Side-chain changes in a minibinder against a BadM/Rrf2 family regulator

The target is a BadM/Rrf2 family transcriptional regulator from Deferribacterales, or possibly one domain of it. Its sequence is: MKVTRASDYAIRALIHMAHKPLGTTFMRSELAAECEIPDSFLGKILQNLAKSEILSSERGKKGGFKVAKNPAEITVYDIISAIEGDIALNKCIFDEDFCSLVHSCTAHNMWSDIQDNLVEMLKSYSLAKLTEKY

The binder is a 71-residue minibinder that starts as: GRMEDLVREFDDFLDENAGEFSEEAIDEYQDIAREPLRFPRARGEDDPDGLREDMYFVLKDENPLLRDFLQ

The site on the target comprises Arg5, Ala6, Tyr9, Asp39, Ser40, Phe41, Lys44, Ile45, Asn48 and Ile83 in helices, and Lys2, Glu36, Ile37 and Pro38 in loops. The binder faces it with its second and third helices. All structures and binding outcomes here are computed, not measured. Each variant is made from the best design so far, called the working design, and compared with it.

I'm tempted to drop Asp54Met from the panel. Would that mean missing a better binder? Yes, it is predicted to bind better. On the binder's third helix, Asp54 forms a salt bridge with target Arg5 and lies against Phe41. Methionine gives up the bridge but still touches both residues and also reaches target Ala6 and Tyr9. This largely nonpolar patch seems to favor a hydrophobic side chain over a charge. Asp54Met enters the working design.

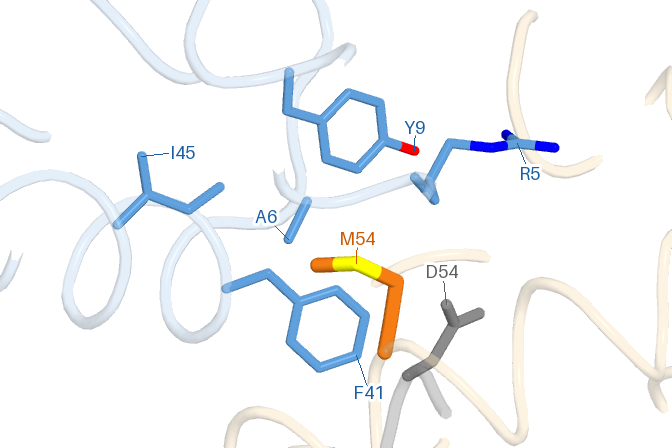
Asp54Met beside target Arg5, Ala6, Tyr9 and Phe41, with the old side chain gray, the new one orange and target residues blue. Here and below, any dashes link polar atoms that lie close in one sampled model; the description keeps to bonds found in a majority of the models.

Would you expect Ile32His + Ala42Tyr to destabilise the complex? Yes, it is likely to be greatly destabilised. On the second helix, Ile32 rests against target Ser40 and Ala42 grazes target Tyr9. Histidine adds polarity and tyrosine adds bulk, so either could spoil the fit, but the variant cannot be placed reliably enough to tell.

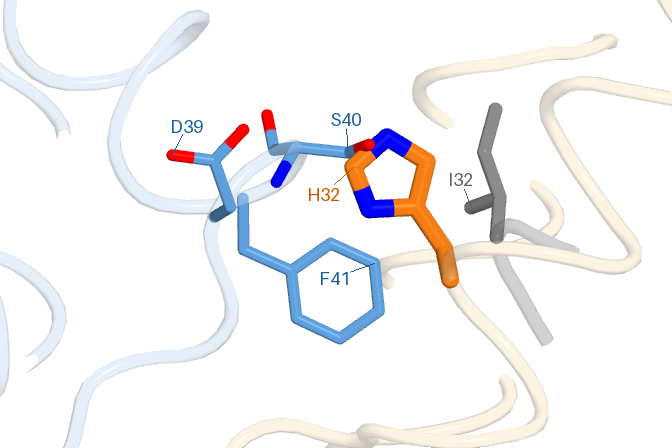
Ile32His near target Asp39, Ser40 and Phe41, with the variant laid onto the earlier design's pose.

Is the Ile32Ser + Glu53Asn variant a stronger binder? No, it is predicted to be far weaker, and its pose is uncertain. Serine offers less surface to target Ser40 than Ile32 does, and neutral asparagine cannot keep the salt bridge from third-helix Glu53 to target Lys2. Either loss might be responsible.

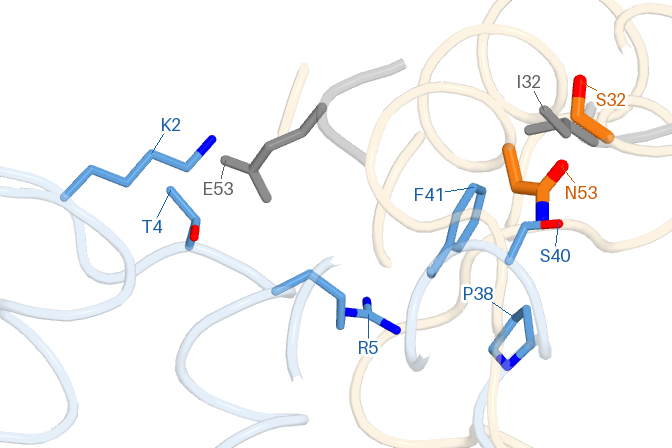
Ile32Ser + Glu53Asn near target Lys2, Arg5, Ser40 and Phe41, with the variant laid onto the earlier design's pose.

Is Glu53Tyr + Val58Ile harmful or helpful to the complex? Very harmful, by the prediction, which yields no dependable pose. Tyrosine removes the charge that pairs with target Lys2, while isoleucine adds bulk where third-helix Val58 meets target Phe41. Both variants that replace Glu53 fare badly, but each carries a second change.

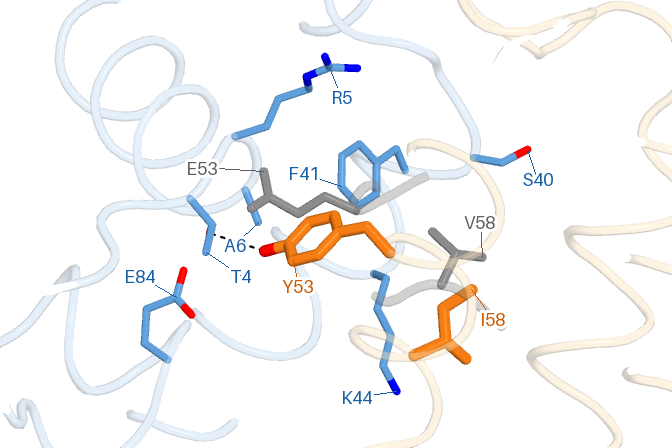
Glu53Tyr + Val58Ile among target Thr4, Arg5, Ser40, Phe41 and Lys44.

Would leaving out Phe39Trp mean missing a better binder? No, predicted binding declines. Binder Phe39, on the second helix, lies along the target loop of Glu36, Ile37 and Pro38. The larger tryptophan ring may be hard to seat in this version of the binder, though there is no reliable pose to confirm it.

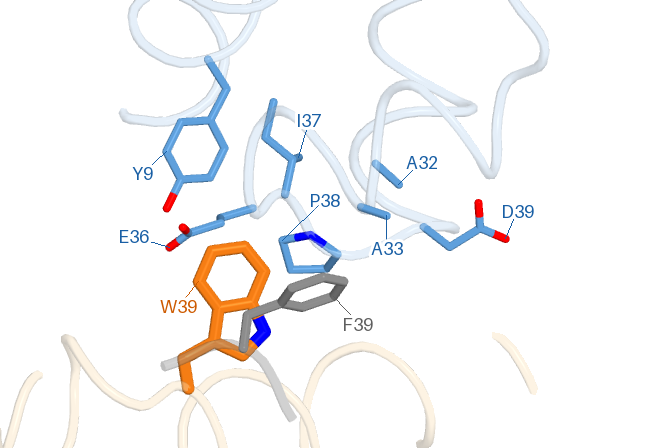
Phe39Trp beside target Tyr9, Glu36, Ile37 and Pro38.

Should Pro36Leu destabilise the complex? No, the complex is likely stabilised. Binder Pro36 touches target Pro38 and Phe41, whereas leucine touches only Pro38. Elsewhere, binder Phe57 gains target Phe41 and binder Met54 loses target Tyr9. These contacts do not clearly explain the gain. Proline lacks the backbone NH that helices use for hydrogen bonding, so leucine may simply suit the second helix better. Pro36Leu is carried forward.

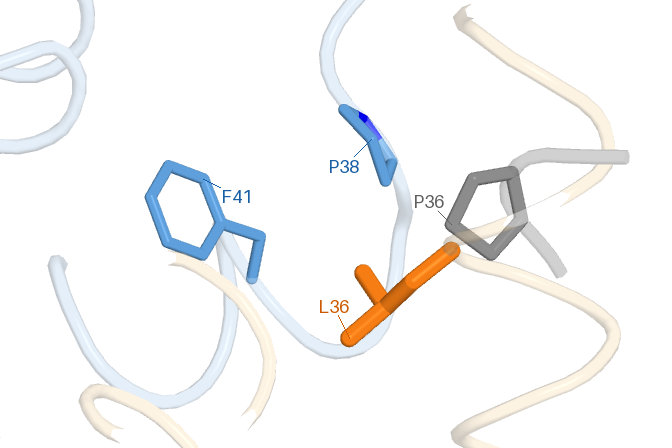
Pro36Leu near target Pro38 and Phe41, with the old binder laid onto the new pose.

Does Phe57Asp make a stronger binder? No, it is predicted to make a much weaker one. From the third helix, Phe57 nestles among target Ala6, Phe41, Lys44, Ile45 and Ile83. The variant has no trustworthy pose, plausibly because a short, charged aspartate cannot fill this mostly hydrophobic pocket and is costly to remove from water.

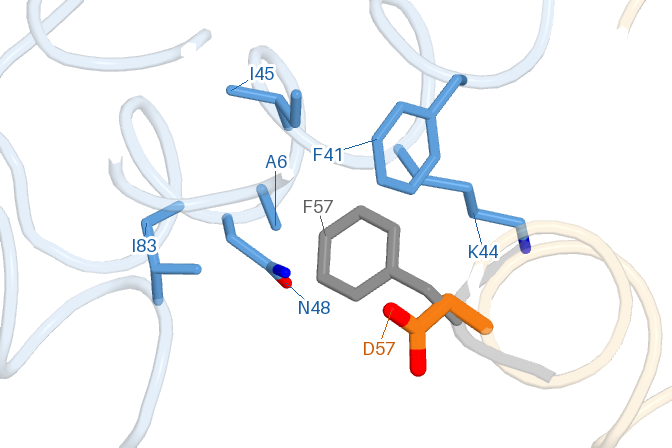
Phe57Asp among target Ala6, Phe41, Lys44, Ile45 and Ile83.

Does Asp31Arg + Pro40Leu harm the complex or help it? It is predicted to help greatly. Neither original second-helix residue keeps a steady hold on the target. Arg31 now hydrogen bonds to target Ser40, and Leu40 brushes target Arg5. Binder Phe39 also gains target Tyr9, and binder Met54 gains target Pro38. Replacing another helical proline may let the helix settle more closely, but the credit cannot be divided. Both changes join the working design.

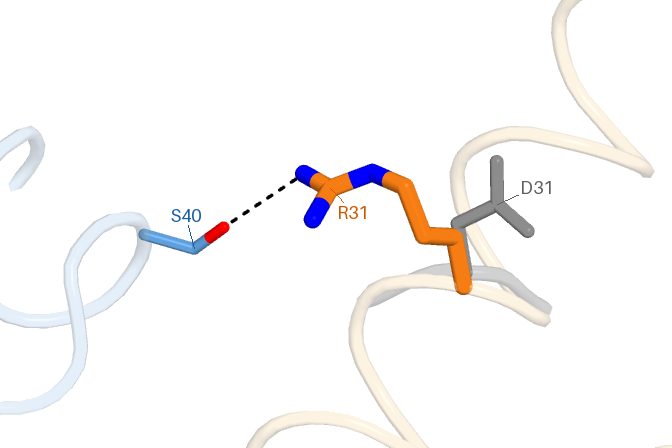
Asp31Arg beside target Ser40.

Suppose I drop Asp47His. Do I miss a better binder? No, it is predicted to bind about the same. Asp47, in a binder loop, only skims target Arg5, and histidine makes no lasting contact, so there is apparently little to lose. The working design keeps Asp47.

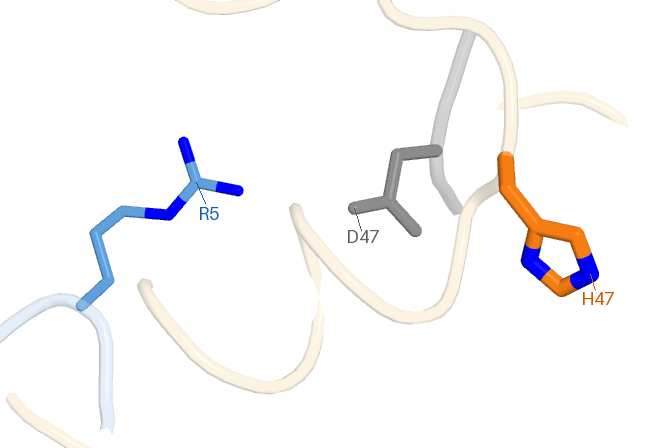
Asp47His near target Arg5.

Would you expect Phe39Trp to destabilise the complex in the present working design? No, stability likely stays the same. Tryptophan keeps target Ile37 and Pro38 but loses the contacts that phenylalanine makes with Tyr9 and Glu36. Since the same change was unfavorable earlier, its cost seems to depend on the surrounding helix. Phe39 stays.

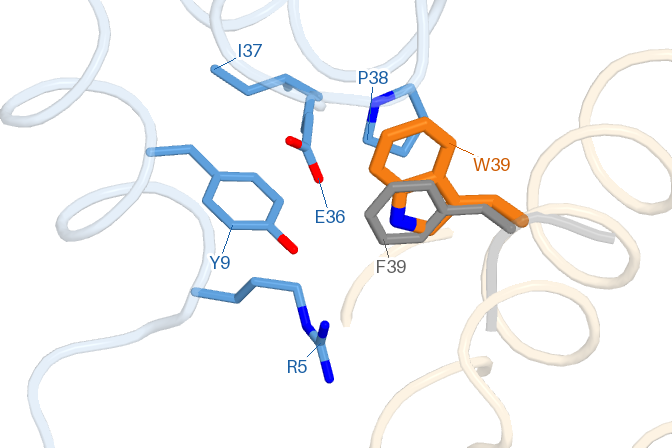
Phe39Trp near target Arg5, Tyr9, Glu36, Ile37 and Pro38.

Is the Arg31Lys variant a stronger binder? No, it is expected to bind about as well. Lysine keeps the positive charge but loses the hydrogen bond to target Ser40. That bond is therefore unlikely to account for the large gain from Asp31Arg + Pro40Leu, leaving the charge reversal and the proline replacement as candidates. Arg31 is retained.

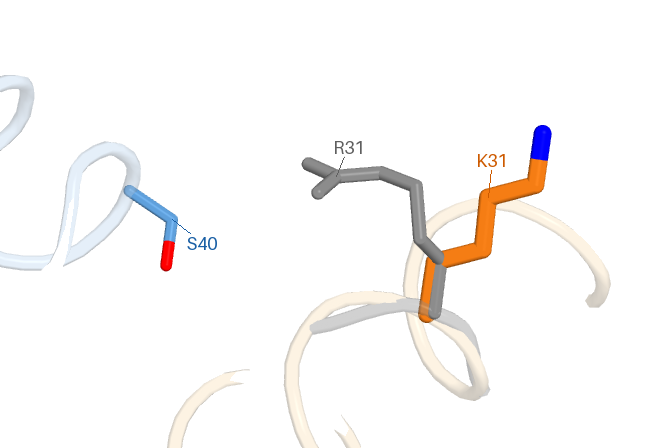
Arg31Lys beside target Ser40.

Is Phe39Ile + Leu40Lys harmful or helpful? It is modelled as very harmful, with no settled pose. Isoleucine removes the ring that spans target Tyr9, Glu36, Ile37 and Pro38, and lysine brings a positive charge to where leucine lightly meets target Arg5. Lost packing and repulsion are both plausible causes.

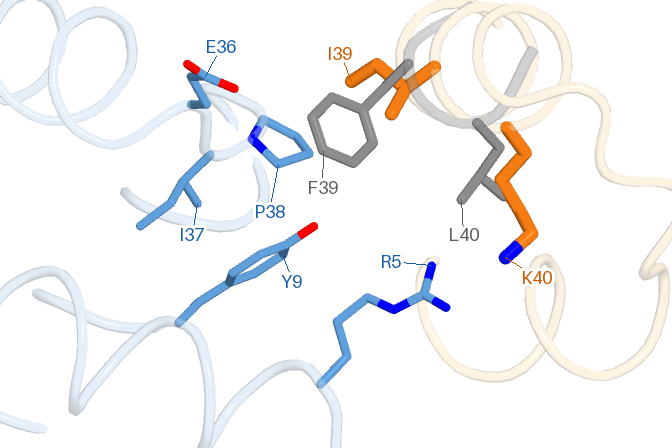
Phe39Ile + Leu40Lys near target Arg5, Tyr9, Glu36, Ile37 and Pro38.

If Gly19Glu leaves the panel, does a better binder go with it? No, computed binding is about the same. Position 19 is on the binder's first helix, where neither residue makes steady contact with the target. The change is not kept.

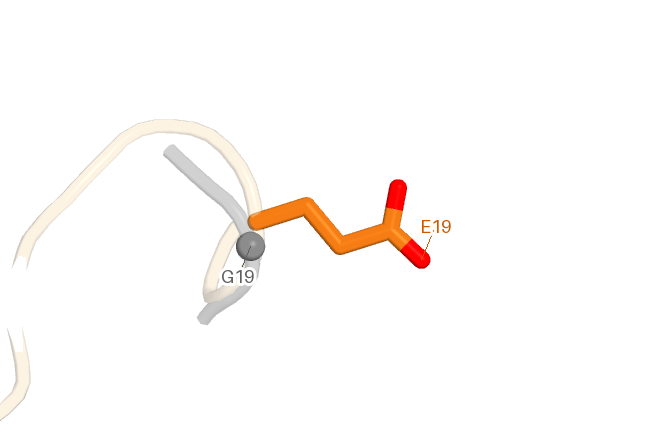
Gly19Glu, with no target residue close enough to be drawn.

Would Val58Met destabilise the complex? No, stability is likely about unchanged. Valine touches target Phe41, and the longer methionine adds Ser40 and Lys44. Contacts shift elsewhere too: binder Glu53 gains a hydrogen bond to the backbone of target Arg5, while binder Ile32 and Phe39 lose target Ser40 and Tyr9, respectively. The gains and losses may cancel, and Val58 stays.

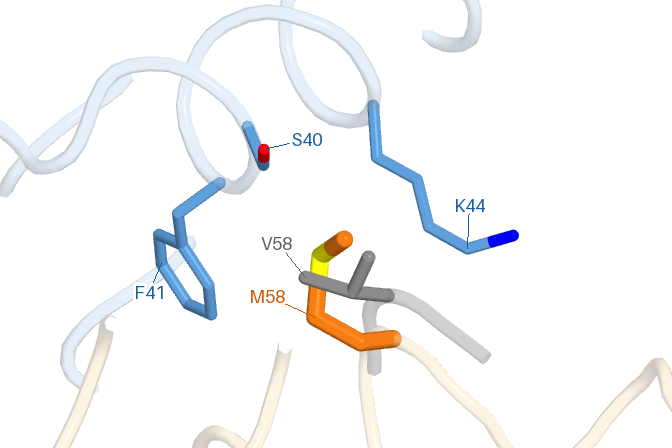
Val58Met beside target Ser40, Phe41 and Lys44.

Does Arg38Glu give a stronger binder? No, it is predicted to bind about as well. Although binder position 38 is on the second helix, neither side chain holds a target contact, which probably explains why reversing its charge matters so little. Arg38 remains.

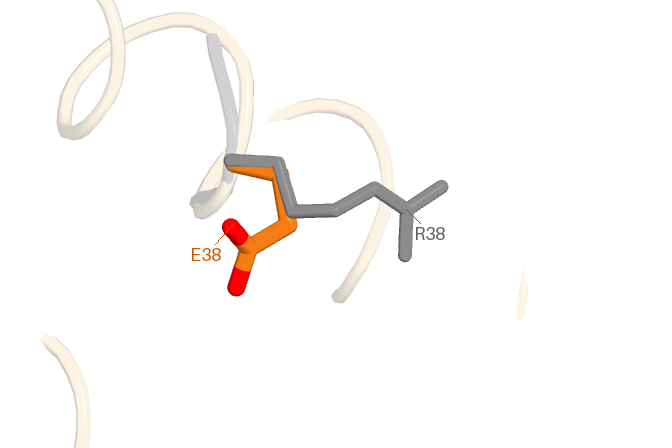
Arg38Glu, with no target residue near enough to be shown.

Is Glu35His + Val58Asn harmful or helpful to the complex? Very harmful, as computed. Second-helix Glu35 hydrogen bonds to the backbone of target Asp39 and Ser40 and to the Ser40 side chain, whereas histidine merely leans on target Pro38. Binder Asn58 gains a hydrogen bond to target Ser40 but sets a polar amide against Phe41. Binder Arg31 and Ile32 also lose target Ser40, and binder Asp61 loses its salt bridge to target Lys44. Either change could drive this loosening.

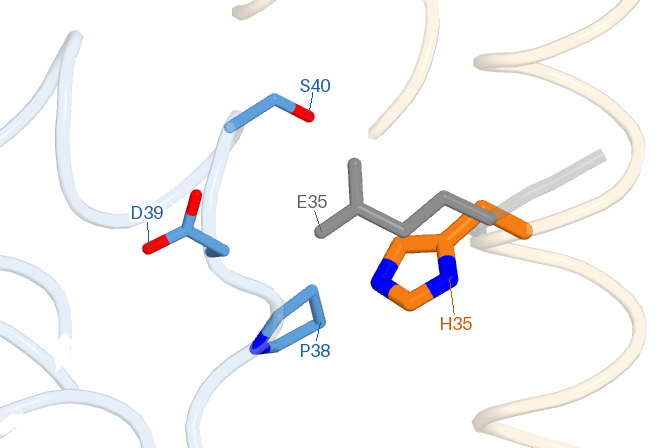
Glu35His beside target Pro38, Asp39 and Ser40.

I'm tempted to drop Glu45Leu. Would I be passing over a better binder? No, predicted binding is about the same. Glu45, in a binder loop, forms a salt bridge with target Arg5, which leucine hardly reaches. The bridge seems to add little, as is common when water competes for the charges. The working design is unchanged.

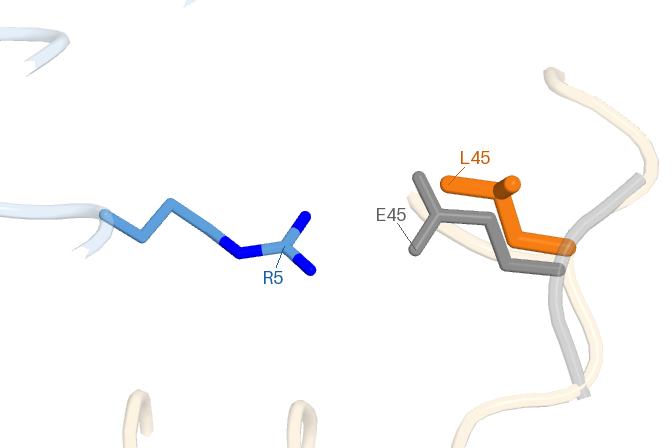
Glu45Leu near target Arg5.

The best design overall carries Asp31Arg + Pro36Leu + Pro40Leu + Asp54Met. It has a confidently modelled interface and is predicted to bind far better than the start. Its sequence is: GRMEDLVREFDDFLDENAGEFSEEAIDEYQRIARELLRFLRARGEDDPDGLREMMYFVLKDENPLLRDFLQ

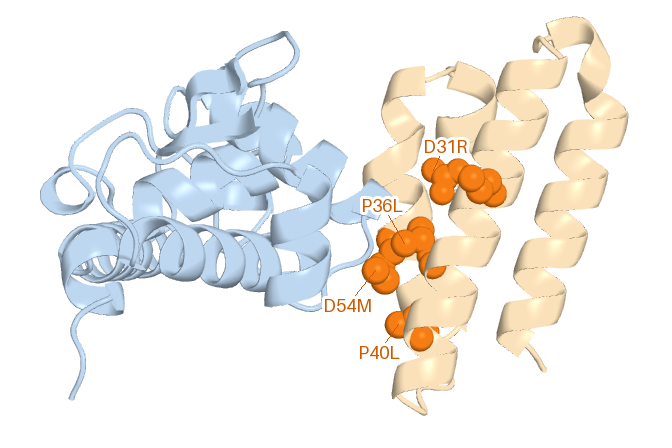
The whole final complex, with the target pale blue, the binder pale orange and the side chains that differ from the start as orange spheres.

Against this target, the predictions favor a hydrophobic face on the binder's third helix. That means methionine rather than aspartate at 54, against target Arg5, Pro38 and Phe41; phenylalanine at 57, in the pocket lined by target Ile45 and Ile83; and valine or methionine at 58. On the second helix they favor leucine over proline at 36, an aromatic ring at 39 along the target loop, and a positive residue at 31 together with leucine at 40. Phenylalanine is the safer ring at 39, since tryptophan at best matches it.

Binder Ile32 and Glu35, which both meet target Ser40, look worth keeping, as does Glu53, although each was replaced only alongside another change. The changes tried at binder positions 19, 38, 45 and 47 make little predicted difference. The clearest thing to avoid is aspartate at 57. Less certainly, the predictions also argue against a polar residue at 58, losing the ring at 39, or placing lysine at 40 near target Arg5.